Edits to a minibinder against an Actinomycetes flavodoxin domain-containing protein

The starting design is an 88-residue minibinder that lays its strands across a helix of the target, an Actinomycetes flavodoxin domain-containing protein. All structures and binding outcomes here are computed, and none is measured.

Target sequence: MRVLICTAGRHGATDTLGQEMARVFEHDGVDVDIRVPESVIRVDGYDALIIGSAVYSDRWLPAAKALVDRVSRSPHPPVWLFSCGPLHSSDRPVNVTSDAAHAAEQLHCVAHRTFPGKLDPEGLSAGERQIFDNSGAVAGDFRDWVGVCDWAREILACLTAGTPGS

Starting binder sequence: GYNNFEEVKSKLSPKVREKIKELRKEDSDGYGEYYSVYFDDGNFSASLSEEIIKEIENGEISDEFEDYDEEIIEILKEIIRVIKELER

Predicted structure:
């Protein structure tokens, strides 16, 4: 069984979530590739595709959207989607972006999840800093490691459910 | 400018032409204009953003981009050359 995880990120949080999912899969003997969306030309060698993007200004990154467009027009395995962020405190509701909703529709994805991102003020642009300062958010690591691991196990359970007596 | 896929296809070498199913000129909010190349084997496709085009032309595609083998790169180089010729 072989899984492709494609992550588009700017500050490393999205990539780290992908790496955590890969660790869960690999522990159970699944082969995992982690790639940036731009590097992907074929997906037919995989049993599952997971596409994740950081969210900035309520948008997915363009490279993730471009991959979604190409995959939607090609034969592909079942697809799971995730969004990382936005970059603000976890005490506000996290809305599904229009890009994520559109990608879910284009791919008829199995599921989409939104996870909190890591917030590091030194990695923010001036505009992002202004938003952060006005939001009342506190710098820190907001990633939900238990939730990510649980979601990876849910995906793995879906992939193995079609093999009776295994 | 932009030319339809038939005009691009007519200027490709026969070897490359037979490998390409479709070429789309895309415009994505926040990404700008780029091209999607769909290969004759429907399991393959590539996005030619401005950055990827520069990396291909300069021989700077990362070795970690395993799907970009020599054959794929040579096909994409010819497509890029034809697109740029038609857009000049």
């Amino acid at each position: 069984m072989r899984v492709l995880i494609c992550t588009a990120g700017r500050h490393g949080a999205t990539d780290t979530l992908g790496q955590e999912m890969a660790r869960v899969f690999e522990h159970d003997g699944v082969d995992v590739d982690i790639r940036v969306p731009e590097s992907v030309i074929r997906v037919d060698g995989y049993d599952a595709l997971i596409i994740g993007s950081a969210v900035y200004s309520d948008r997915w990154l363009p490279a993730a959207k471009a991959l979604v467009d190409r995959v939607s027009r090609s034969p592909h395995p079942p697809v799971w989607l995730f969004s990382c962020g936005p970059l603000h405190s976890s005490d506000r509701p996290v809305n599904v972006t229009s890009d994520a909703a559109h990608a879910a529709e284009q791919l008829h994805c199995v599921a989409h999840r939104t996870f909190p991102g890591k917030l590091d003020p030194e990695g923010l642009s001036a505009g992002e800093r202004q938003i952060f300062d006005n939001s009342g958010a506190v710098a820190g690591d907001f990633r939900d490691w238990v939730g990510v691991c649980d979601w990876a196990r849910e995906i793995l359970a879906c992939l193995t459910a079609g093999t009776p007596g295994s | 400018g932009y030319n339809n896929f038939e005009e691009v296809k007519s200027k490709l070498s026969p070897k490359v032409r037979e490998k390409i199913k479709e070429l789309r000129k895309e415009d994505s909010d926040g990404y700008g204009e780029y091209y999607s190349v769909y290969f004759d084997d429907g399991n393959f496709s590539a996005s030619l953003s401005e950055e990827i085009i520069k990396e291909i032309e300069n021989g700077e595609i990362s070795d970690e981009f395993e799907d970009y083998d020599e054959e794929i790169i040579e096909i994409l180089k010819e497509i890029i050359r034809v697109i740029k010729e038609l857009e000049r």

Binder Y31, Y34, S36 and Y38 line the target helix from P62 to R73. On the binder's third strand, F44 rests against target I41 and R42, while S45 pairs backbone to backbone with I41 and, like S47, hydrogen-bonds to target R70. The binder loop from F65 to Y68 covers the target stretch from R35 to R42. Every edit is to the binder, and each trial is compared with the parent, the best design so far.

Trial 1 makes Y31K and F65M, and the variant is predicted to bind the target far worse. In the parent, loop residue Y31 lies against target P62, A63 and A66, and F65 covers target V36, E38 and S39. Both rings give way to flexible chains. No reliable binding pose emerges, and the loss cannot be assigned to either edit.

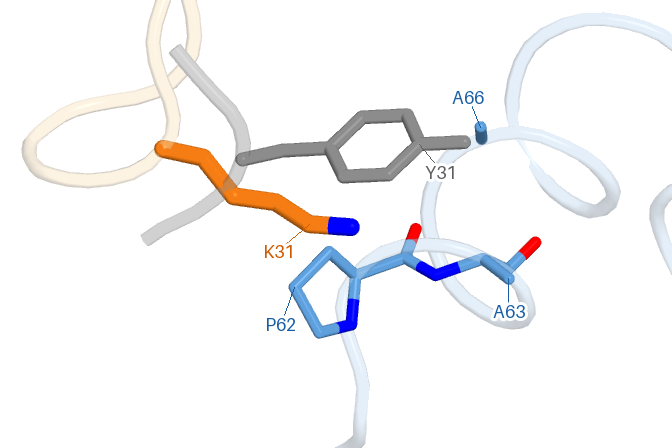
Y31K overlaid on the parent's pose near target P62, A63 and A66, with the old side chain gray, the new one orange and target residues blue. Each close-up shows one of several predicted models, with close polar atoms joined by dashes; the description keeps to bonds found in a majority of the models.

Trial 2 pairs Y31K with F44Q, and the predicted effect on affinity is strongly detrimental. The variant has no dependable placement. Glutamine puts a polar amide where F44 meets target I41 and R42, and lysine may be unwelcome near target R59. The shared Y31K is a suspect, but it is not tested alone.

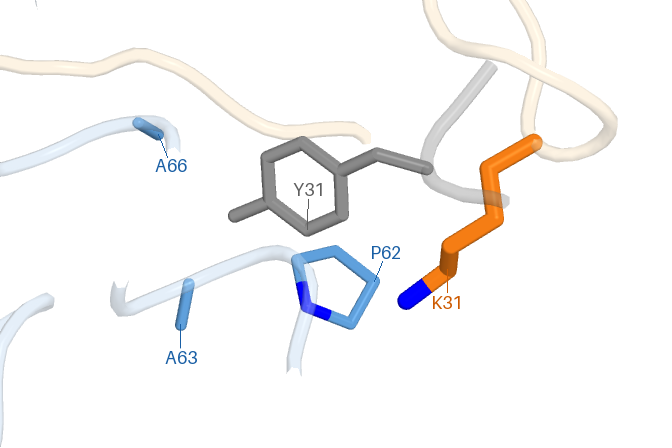
Y31K overlaid on the parent's pose, with target P62, A63 and A66.

Carrying E22D in trial 3, the binder is expected to be much weaker than the parent. E22, on the first strand, has no persistent contact with the target, yet shortening it by a methylene leaves the pose uncertain. The contacts do not explain this result.

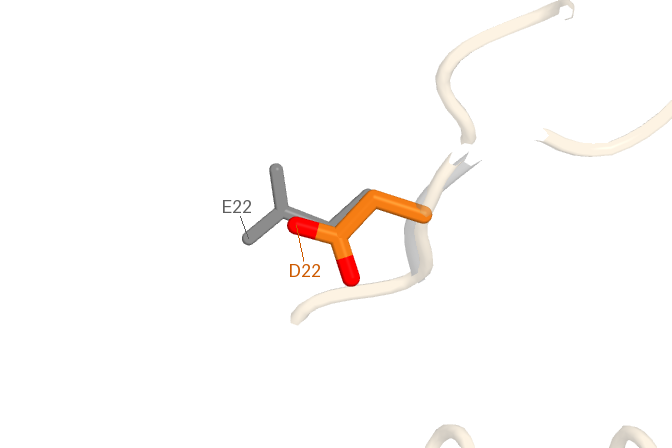
E22D overlaid on the parent's pose, with no target residue close enough to draw.

Trial 4 combines F44I and Y68F, and the predicted verdict is a severely impaired binder. Isoleucine puts a branched chain against target I41 and R42. Phenylalanine keeps the ring that Y68 sets against target S39 and I41, but lacks the hydroxyl for a hydrogen bond to the target E38 backbone. Either change could account for the unresolved pose.

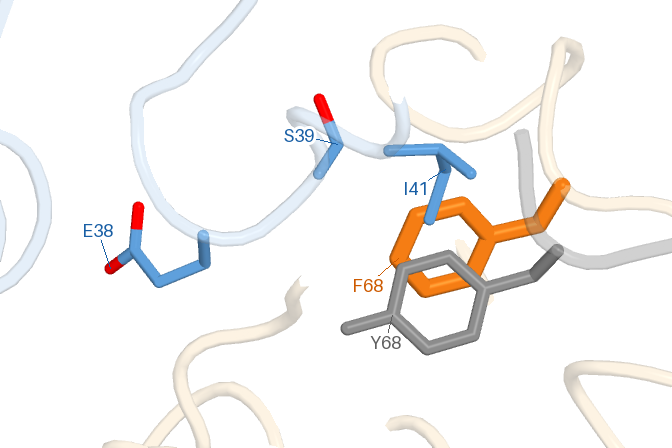
Y68F with target E38, S39 and I41.

In trial 5, the Y31E and G42P variant is predicted to bind better. Position 31 trades its contact with the target helix for a salt bridge to target R10. G42 only grazes target S74 and P75, whereas P42 makes a backbone hydrogen bond to S74 and may stiffen its loop. Binder E22 also gains a salt bridge to target R73, while N43 loses its hydrogen bond to target D44. The edits share the credit, and both enter the parent.

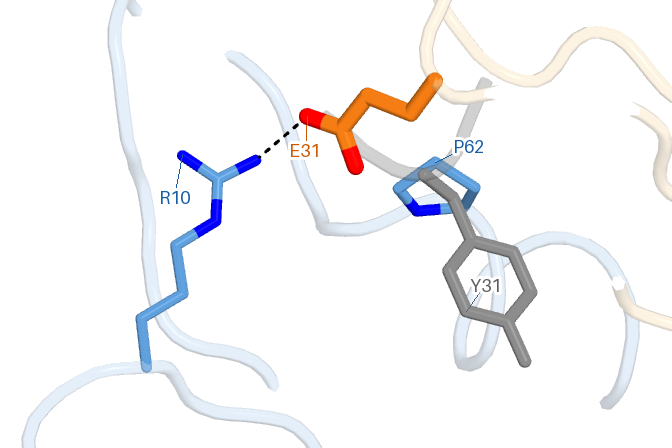
Y31E with target R10 and P62, the old binder overlaid on the new pose.

Trial 6 introduces R24W and Y34H, with a heavy predicted cost in affinity. Tryptophan removes the like-charge pairing of R24 with target R73 but adds considerable bulk. Histidine offers a smaller, more polar ring where Y34 touches target A63 and A66. With no trustworthy pose, neither explanation can be checked.

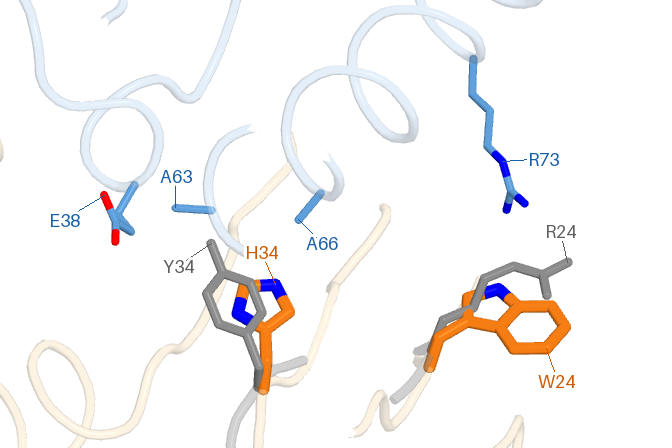
Y34H and R24W overlaid on the parent's pose, with target E38, A63, A66 and R73.

With E22D and S36G, the trial 7 binder is expected to be far weaker than the parent, and its placement is unresolved. E22 now pairs with target R73, which aspartate may be too short to reach, although that would not explain trial 3. Glycine removes the side chain lying against target R70 and may loosen the second strand.

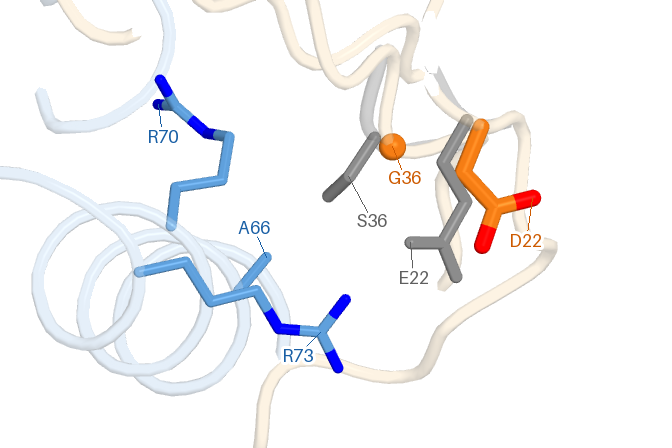
S36G and E22D overlaid on the parent's pose, with target A66, R70 and R73.

Trial 8 tests F44M alone and yields a binder predicted to be improved. Methionine touches the same target residues, I41 and R42, so its flexible, unbranched chain may simply fit them more closely. Nearby, binder D41 gains a salt bridge to target R42. Binder Y34 regains the hydrogen bond to target D69 that it makes in the starting design, while P42 loses its bond to target S74. M44 is carried forward.

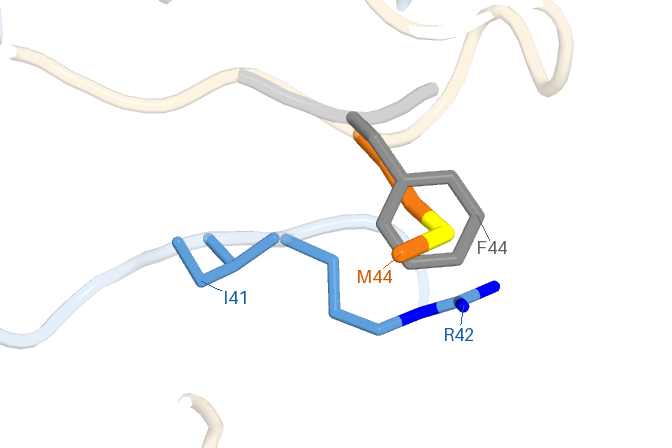
F44M with target I41 and R42.

The S36N and D67E variant of trial 9 is expected to bind better than the parent. N36 keeps the contact with target R70, and its longer side chain adds a hydrogen bond to the target A66 backbone. E67 retains the salt bridge to target R35 and the hydrogen bond to the I41 backbone, but gives up the one to R42. Binder E66 loses its salt bridge to R35. The new bond from N36 is a plausible source of the gain, though neither edit is isolated. Both are kept.

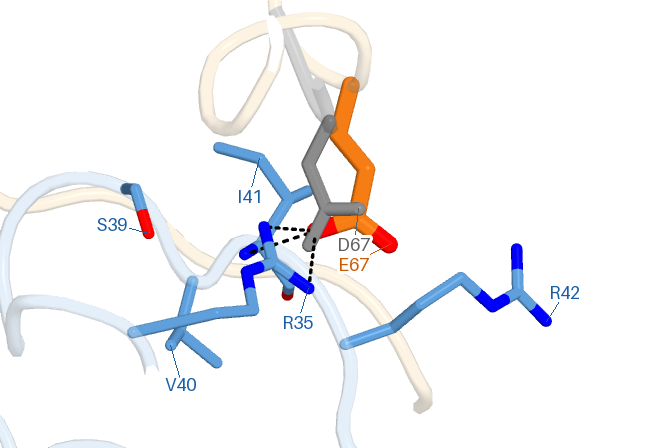
D67E with target R35, S39, V40, I41 and R42.

Trial 10 makes F65A, and the computed effect on affinity is sharply detrimental. The ring covers target V36, E38 and S39, whereas alanine only brushes S39. Binder E67 also loses its hold on target I41. This single edit suggests that F65 both buries surface and steadies its loop.

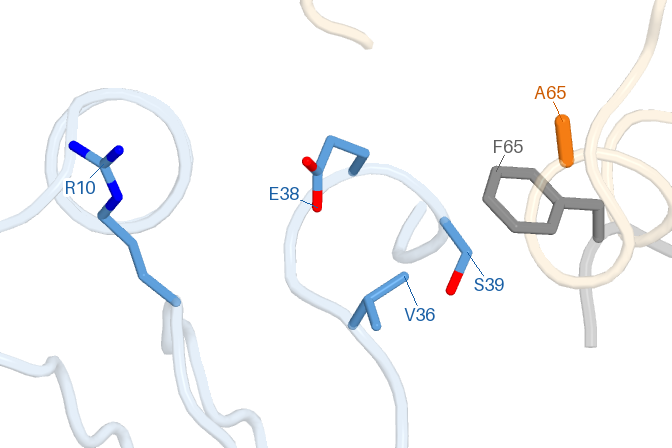
F65A with target R10, V36, E38 and S39.

Bearing S47L and G59D in trial 11, the binder is modelled as about as strong as the parent. Leucine exchanges a hydrogen bond to target R70 for contact with target E38 and A63. Position 59 stays clear of the target. Binder D27 and D29 gain salt bridges to target R59 and K65, respectively, while Y34 loses its contacts with target A66 and D69. Gains and losses appear to cancel, and the parent stays.

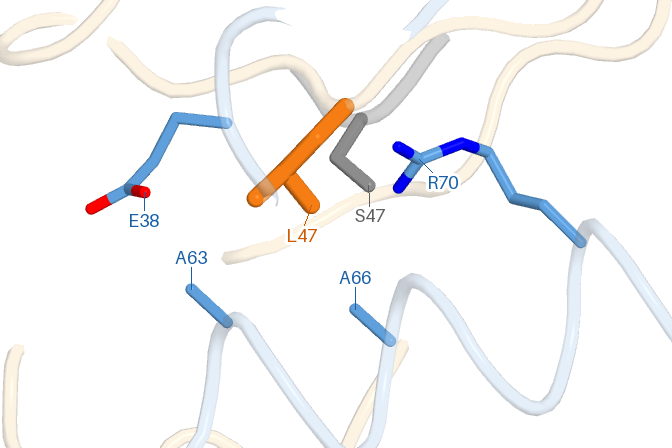
S47L with target E38, A63, A66 and R70.

Trial 12 combines E67V and Y68R, and the prediction is an impaired binder. Valine still touches target I41 but can form neither the salt bridge to R35 nor a side-chain hydrogen bond. Arginine keeps none of the contacts of Y68 with target E38, S39 and I41, and binder F65 slips off target V36. Both edits strip contacts from the same loop, so either may be responsible.

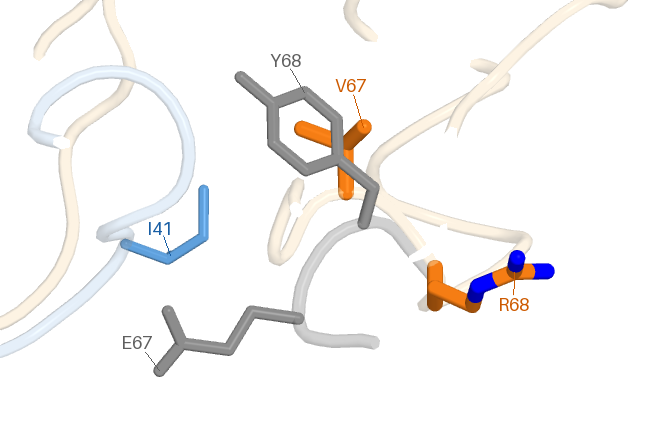
E67V and Y68R with target I41, the old binder overlaid on the new pose.

In trial 13, the Y34F and A46N variant is predicted to bind far worse, and no settled pose is found. Phenylalanine lacks the hydroxyl that Y34 offers to target D69. A46 lightly contacts target I41 and R70, and asparagine may crowd that spot or disturb the third strand. The two effects are not separated.

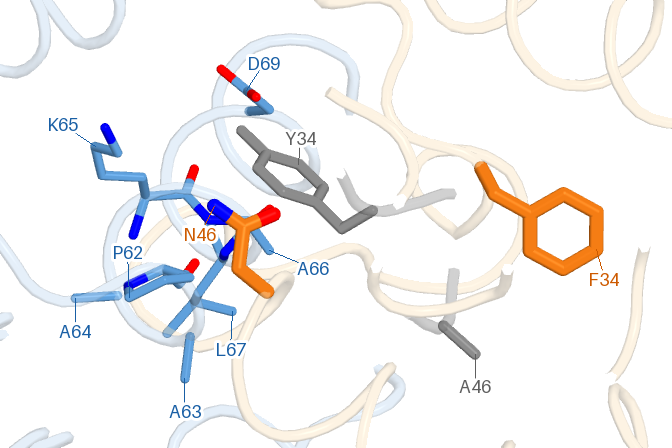
Y34F and A46N overlaid on the parent's pose, with target P62, A63, A64, K65, A66, L67 and D69.

Trial 14 makes E31W, with essentially no effect on affinity expected. In this parent, E31 rests against target R59 and no longer bridges to R10. Tryptophan extends the contact to target L61 and P62 without evident benefit, which suggests that added surface counts for little here. E31 remains.

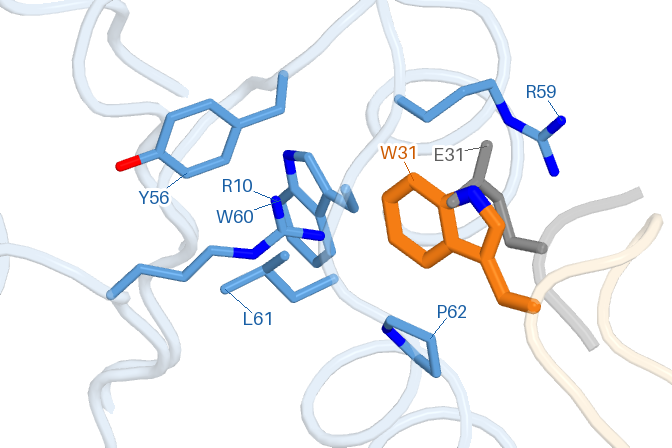
E31W with target R10, Y56, R59, W60, L61 and P62.

With R24K and I52V, the trial 15 binder is predicted to be about equal in strength to the parent. K24 gains a salt bridge to target D69 but remains close to the like charge of target R73. Binder Y34 moves its hydrogen bond from D69 to target E38, so D69 may merely change partners. V52, in the third helix, keeps the contact with E38. Neither edit is retained.

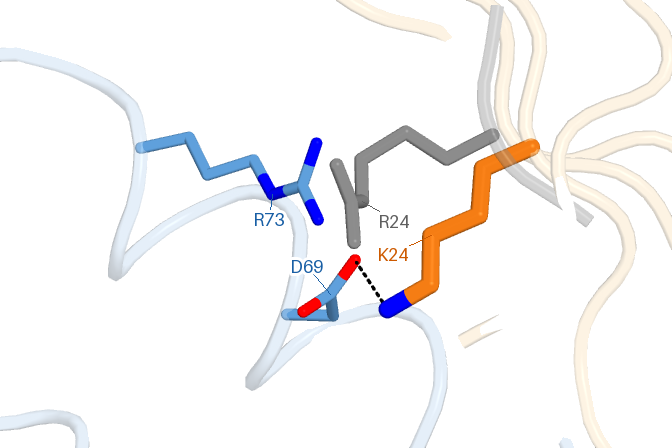
R24K with target D69 and R73.

The best design overall is that of trial 9, which carries Y31E, S36N, G42P, F44M and D67E and is predicted to bind far better than the start.

Final binder sequence: GYNNFEEVKSKLSPKVREKIKELRKEDSDGEGEYYNVYFDDPNMSASLSEEIIKEIENGEISDEFEEYDEEIIEILKEIIRVIKELER

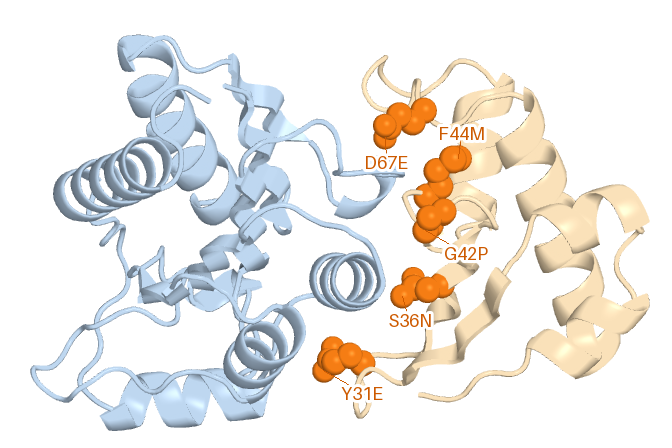
The final complex, with the target pale blue, the binder pale orange and side chains that differ from the start as orange spheres.

The predictions favor a binder that holds both the target loop around I41 and the helix around R70. On the loop side, they favor a large hydrophobic side chain such as phenylalanine at binder position 65, and methionine over phenylalanine at 44, beside the backbone pairing of S45 with target I41. Paired edits further suggest an acid at 67 for target R35 and tyrosine at 68 for the target E38 backbone. Along the helix, the favored design has glutamate at 22 for target R73, tyrosine at 34 for D69, asparagine at 36 for the A66 backbone, and tyrosine at 38 against R70 and R73. Binder position 31 accepts glutamate or tryptophan, and 24, 47 and 52 tolerate some change.

The clearest edits to avoid are F65A and E22D, each predicted to be very costly alone. Lysine at 31, glutamine or isoleucine at 44, and replacements of Y34 or Y68 are also disfavored, although that evidence comes only from paired edits.